Designing a minibinder against a bacterial winged helix-turn-helix transcriptional regulator

The site on this bacterial winged helix-turn-helix transcriptional regulator posed a problem of mixed chemistry. Its helices placed leucines and methionines among charged residues, so a binder had to cover nonpolar surface without leaving buried polar groups unpaired.

Target sequence: MSRSAADESVFQAIACPTRRALLDVLMLGESNVSSLVASLDVTQSAVSQQLGVLKSAGLVEERSEGRFRYYRLRVEPLSEVDAWLSRYRAHMERQLDALGHLLDTMPDEPEDTAQRDRKKPSKPRKAGTR

Starting 64-residue minibinder: GVKARLKRPNRRAKAALAASIRLSREPRSPNDSLISILAFFKAYEIMQYIKREAREYLERYYNQ

Computed backbone of the complex, before any changes:
Amino acid sequence: MSRSAADESVFQAIACPTRRALLDVLMLGESNVSSLVASLDVTQSAVSQQLGVLKSAGLVEERSEGRFRYYRLRVEPLSEVDAWLSRYRAHMERQLDALGHLLDTMPDEPEDTAQRDRKKPSKPRKAGTR
Amino acid sequence: GVKARLKRPNRRAKAALAASIRLSREPRSPNDSLISILAFFKAYEIMQYIKREAREYLERYYNQ
């Protein structure tokens, strides 16, 4: 990855949701362009363009087998991202856990009928309602 | 989404968030720790979306 250029930044390459989705698919195994297009429901032109960006950042490797081109994930450049994220990992996990807890305790729709003050703090009716 | 009324964030979205957190923590091999970074980015995007939906829901709930 020592070729370096402005568009070779790993952080820039993974900032795009479409490129992260491509990496998600490649995490499961090597794929060709047709399979990636089918998995993401985007145009072949868009997939090819995004693969070029990922390749320039060193995150994917292209190989040819017969007439087909295959792409595979290269994880080595992600170590730079991992090193940067390592000090934030515990904080991020706590934020994700807190959001999950919030979703568990959010009130249901309070339509119509007067609410009962006593019963509302503990638990919404969940088992047995839809 | 779809112009529904006062709807709380989808229970499936909560399950997807929890699953993403688990994937990002589960050790498998040295290479899986780097893949867990991608799971964190996905979880972050899901979190931002759900957080926005929850904020809007609560504002309407208490602003009624």

All structures and effects on binding described here came from prediction, with none measured in a laboratory. Each mutant was made from the working design, the best binder up to that point.

1. Following I35R, the binder was predicted to bind more strongly. The starting design could not be placed reliably on the target, whereas the mutant could, with Arg35 in its second helix grazing target Met27. So slight a contact did not explain the gain. I35R was carried forward.

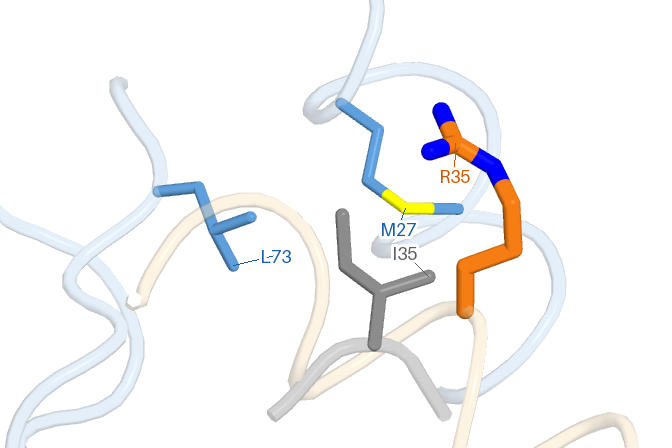
I35R near target Met27 and Leu73, with the old side chain gray, the new one orange and target residues blue. Only one of the repeated predictions is pictured each time, with dashes for its possible hydrogen bonds; the text counts only contacts that most of the models share.

2. As a variant of the working design, S33H was about equally effective in prediction. Like serine, histidine at this second-helix position lay against target Leu78 and hydrogen-bonded to Asp82. Added packing against target Ser79 and Asp82 brought no clear benefit, and serine stayed.

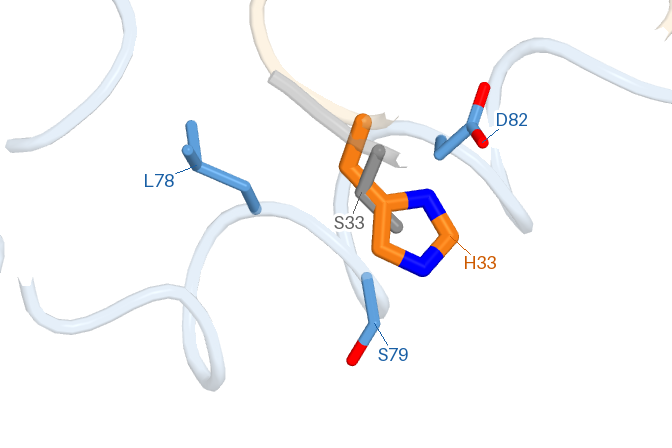
S33H with target Leu78, Ser79 and Asp82.

3. On this prediction, K51M left binding about the same. In the second helix, lysine had skimmed target Gln95 and Leu99, while methionine settled against Leu99. Binder Tyr57 and Tyr61 lost contacts, possibly offsetting that packing, and the mutation was set aside.

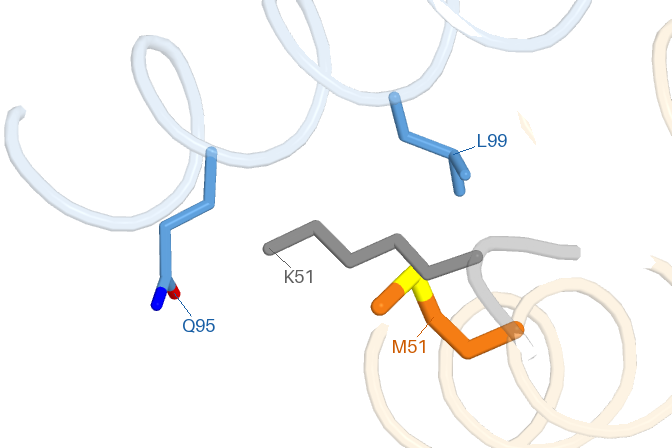
K51M with target Gln95 and Leu99.

4. Following N10H, predicted binding was far stronger. Asn10, in the binder's first helix, had made no steady contact. Histidine hydrogen-bonded to the backbone of target Leu96 and Gly100 and packed against Leu99, Gly100 and Leu103. Its polar ring probably suited a patch where backbone lay accessible between leucines. The pose also shifted, bringing in binder Lys3, Leu6 and Ala13 as Arg8 and Pro9 lost contacts. N10H was kept.

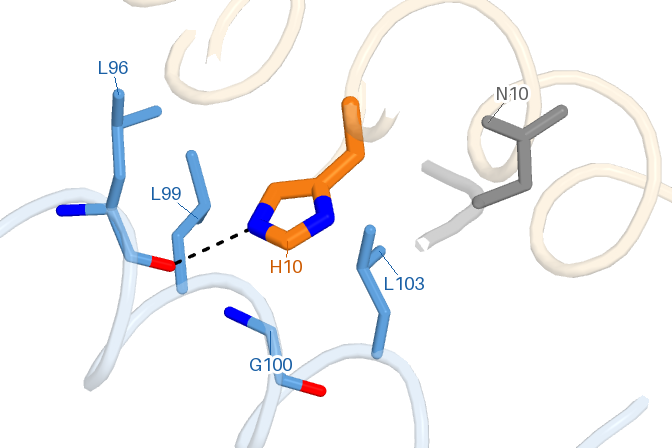
N10H with target Leu96, Leu99, Gly100 and Leu103, the earlier binder superimposed on the mutant's pose.

5. As a variant of the working design, Y57R was a far weaker predicted binder. Tyr57, late in the binder's second helix, had rested on target Met106 and hydrogen-bonded to the Pro107 backbone. With arginine, no reliable pose emerged, suggesting that the aromatic ring helped to hold this target loop. Tyrosine stayed.

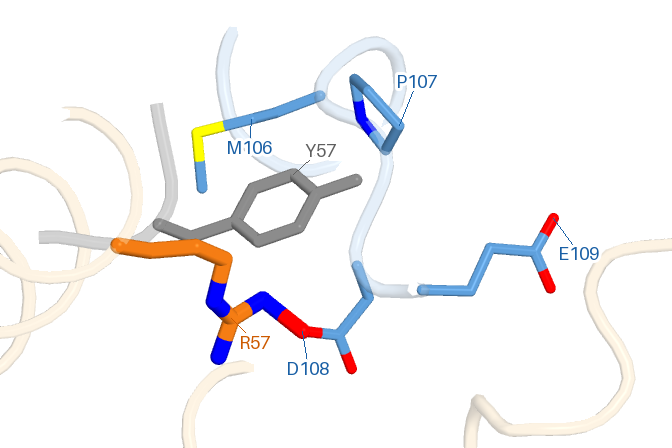
Y57R with target Met106, Pro107, Asp108 and Glu109.

6. On this prediction, S36A made little difference to binding. Serine in the second helix had hydrogen-bonded to target Arg89, whereas alanine only brushed Asp82 and Arg89. The bond appeared dispensable, but the working design was unchanged.

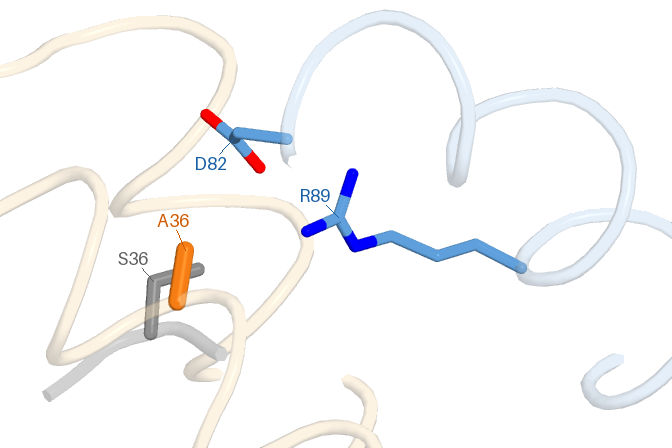
S36A with target Asp82 and Arg89.

7. Following L38F and Y57A together, modelled binding was weaker. In the second helix, Phe38 kept leucine's contact with target Arg20 but exchanged Asp24 for Leu23 and Met27. Binder Ala57 lost tyrosine's backbone hydrogen bond and most of its packing. That loss was a plausible cause, given Y57R, but neither mutation was tested alone. Both were dropped.

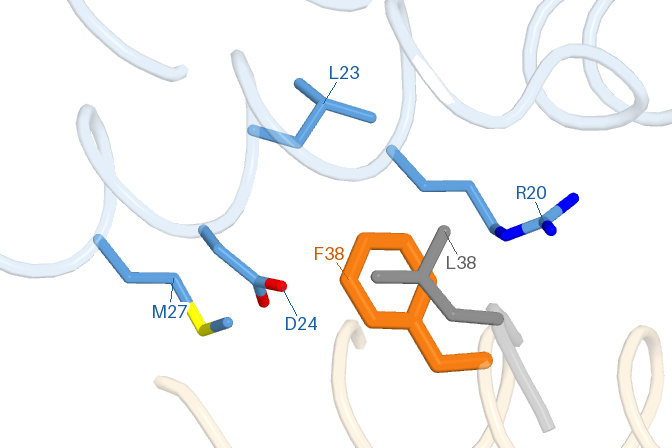
L38F with target Arg20, Leu23, Asp24 and Met27.

8. As a variant of the working design, R35Y was computed to bind far more weakly. Arginine and tyrosine both lay against target Met27, so the contacts did not account for the difference. Together with the starting isoleucine, the result suggested that bulky hydrophobic side chains suited this position poorly. Arginine remained.

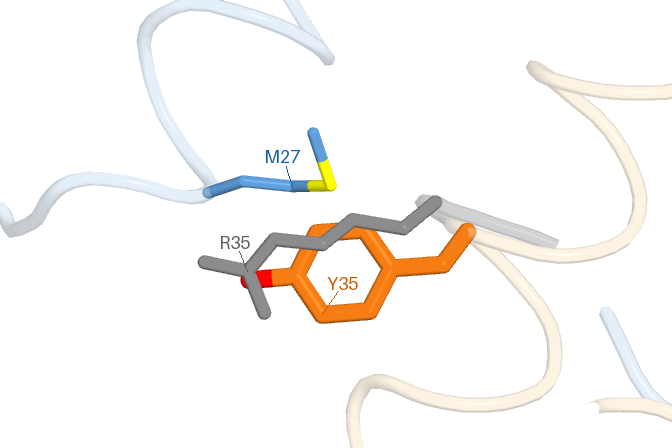
R35Y with target Met27.

9. On this prediction, A54M made binding far weaker. Alanine in the second helix had scarcely reached target Leu102 and Met106. Methionine packed against both, but the pose moved, and binder Lys3 and His10 lost hydrogen bonds to the backbone of target Met106 and Leu96, respectively. The larger side chain may have wedged the binder out of position, despite a new salt bridge from binder Lys14 to target Asp104. Alanine stayed.

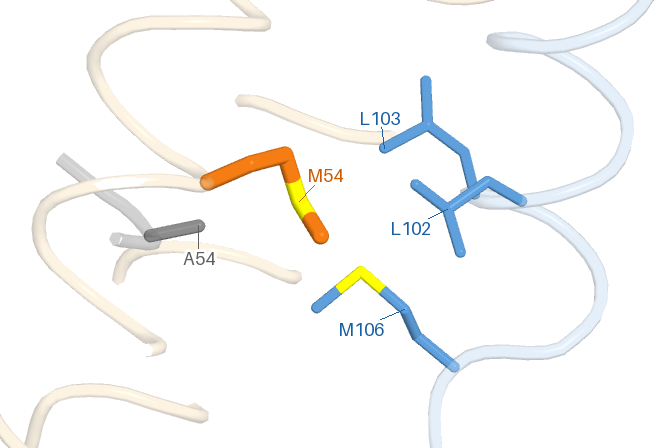
A54M with target Leu102, Leu103 and Met106, the earlier binder superimposed on the mutant's pose.

10. Following H10V and L38N, the binder was expected to bind more weakly. Binder Val10 lacked histidine's bonds to the target backbone and made only glancing contacts. Binder Asn38 replaced packing against target Arg20 and Asp24 with a hydrogen bond to Asp24. Losing histidine probably mattered, though the two effects could not be separated. Neither mutation was kept.

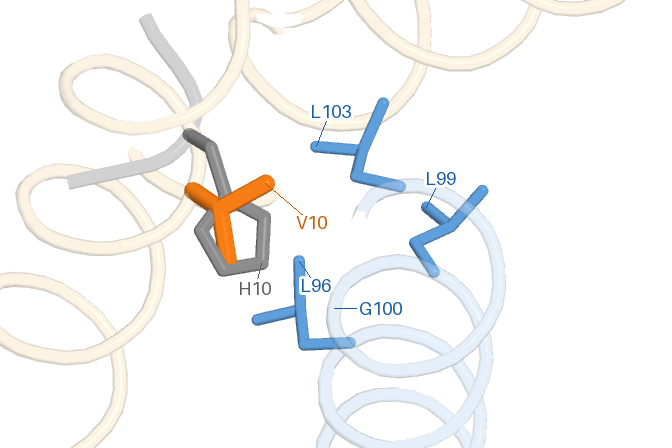
H10V with target Leu96, Leu99, Gly100 and Leu103.

11. As a variant of the working design, the mutant with N31Y and M47L was a stronger predicted binder. Early in the second helix, Tyr31 gave up asparagine's hydrogen bond to the backbone of target Met27 but extended its packing from Met27 to Leu73 and Val75. Binder Leu47 met target Met92, Gln95 and Leu96, as methionine had. Wider nonpolar coverage by the ring may have helped, but the gain could be assigned only to the pair. Both were carried forward.

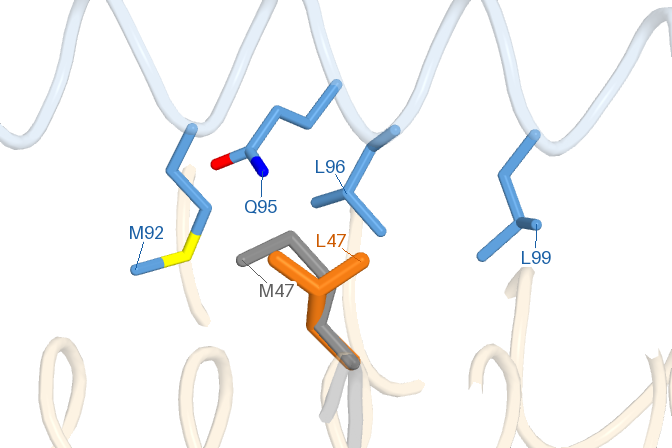
M47L with target Met92, Gln95, Leu96 and Leu99.

12. On this prediction, R35A left binding essentially unchanged. Alanine retained little of arginine's contact with target Met27, which suggested that I35R had helped mainly by removing isoleucine. The working design kept arginine.

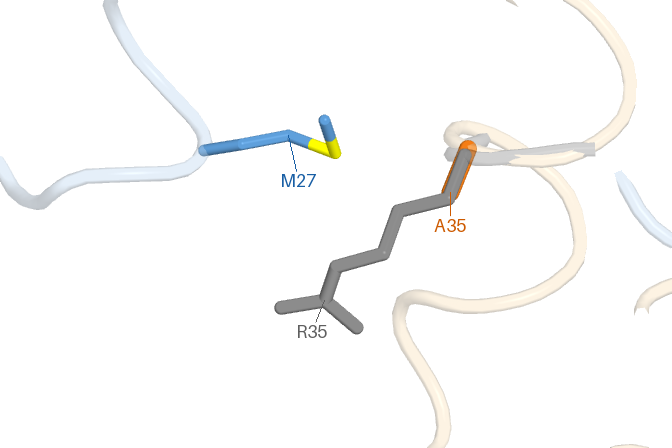
R35A with target Met27.

13. Following S36Q and F40L, computed binding was weaker. Binder Gln36 kept the hydrogen bond to target Arg89 but lost that to Asp82. One helical turn along, Leu40 touched target Leu85, Arg89 and Met92 but lacked phenylalanine's contact with Tyr88. Either loss could have contributed, and the pair was discarded.

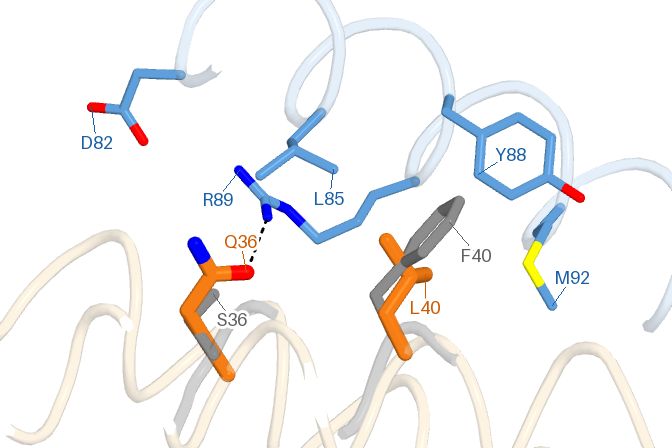
F40L and S36Q with target Asp82, Leu85, Tyr88, Arg89 and Met92.

14. As a variant of the working design, A13R was predicted to bind far more weakly. Alanine in the first helix had sat against target Leu96, and the mutant could not be placed with confidence. A long, charged side chain probably did not fit this close nonpolar contact. Alanine was retained.

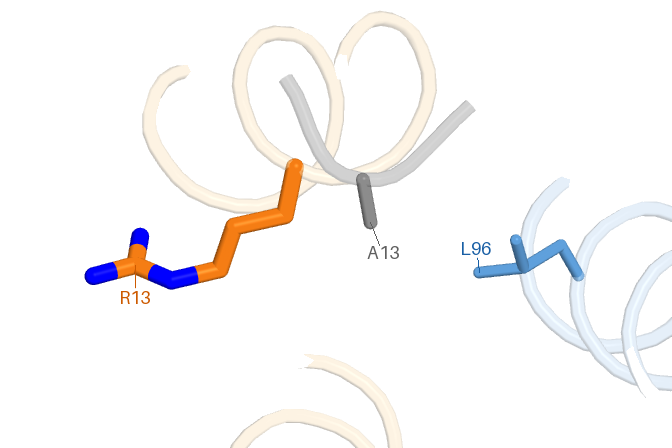
A13R with target Leu96, the mutant superimposed on the earlier design's pose.

15. On this prediction, K3F made binding about as strong as before. Lysine in the first helix had packed against target Leu103 and Asp108 and hydrogen-bonded to the Met106 backbone. Phenylalanine lay against target Leu103 and Met106, while binder Tyr57 lost loop contacts. Gains and losses may have cancelled, and lysine stayed.

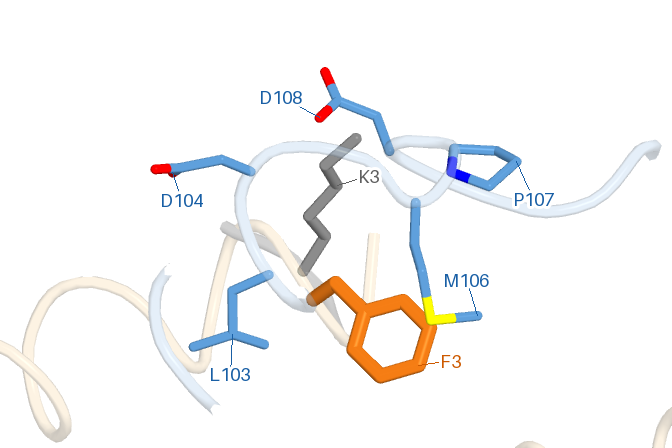
K3F with target Leu103, Asp104, Met106, Pro107 and Asp108.

16. Following I37V, predicted binding was weaker. Isoleucine in the second helix had reached target Leu78, Val81, Asp82 and Leu85. Valine, one carbon smaller, lost Leu78 and Val81, probably leaving this hydrophobic patch underfilled. Isoleucine was kept.

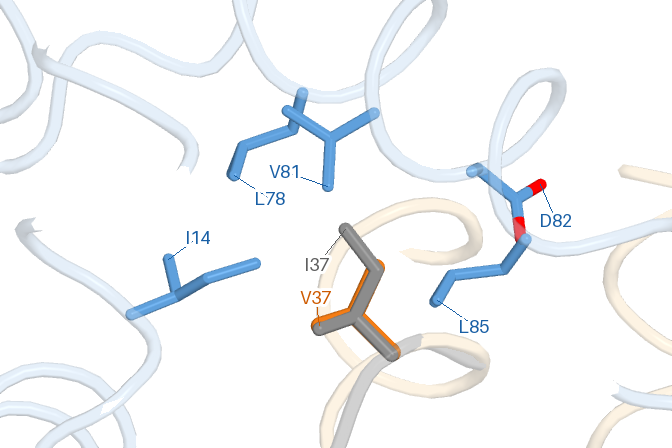
I37V with target Ile14, Leu78, Val81, Asp82 and Leu85.

17. As a variant of the working design, S36Q alone was a weaker binder in prediction. Glutamine preserved serine's hydrogen bonds to target Asp82 and Arg89 and packed against Asp82, but binder Ser33 and Ile37 lost their packing there. Since alanine had been tolerated, crowding was the likely cause. The mutation was dropped, and its result showed that the earlier pair's decline need not have come from F40L.

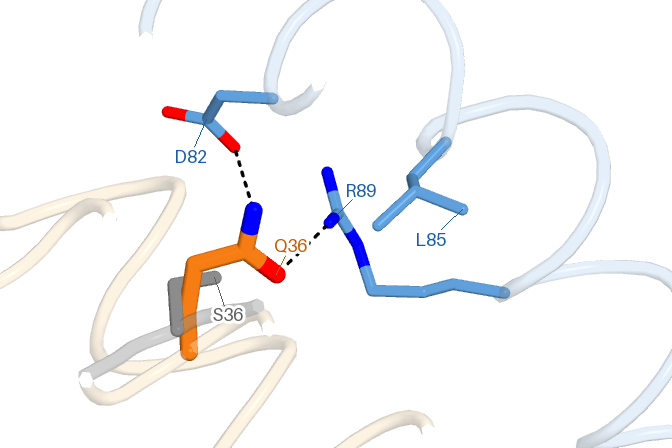
S36Q with target Asp82, Leu85 and Arg89.

The best design was mutant 11, which carried N10H, N31Y, I35R and M47L. It had a confidently modelled interface and was predicted to bind far more strongly than the starting design.

Final sequence: GVKARLKRPHRRAKAALAASIRLSREPRSPYDSLRSILAFFKAYEILQYIKREAREYLERYYNQ

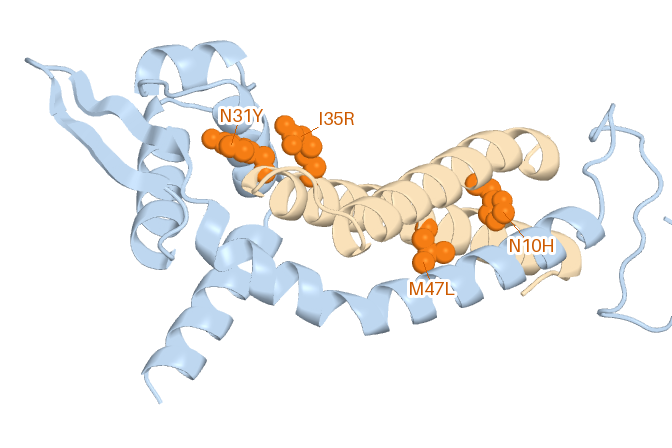
The final complex, with the target pale blue, the binder pale orange and the side chains that differ from the start as orange spheres.

In the binder's first helix, the predictions favored His10, a polar ring able to bond to backbone among the target's leucines, and a small Ala13 against target Leu96. In the second, they favored the full reach of Ile37 toward target Leu78 and Val81, aromatic Tyr57 on the target loop, and Tyr31 and Leu47 as a pair on largely nonpolar patches. Binder Leu17, Leu34 and Phe40 added packing, and binder Lys14 and Glu45 formed salt bridges with target Asp97 and Arg20, though none of these was tested alone.

The predictions disfavored larger side chains at binder positions 13, 36 and 54, and bulky hydrophobic ones at 35, where arginine or alanine served. Added packing was best avoided where it displaced contacts that the rest of the binder already made.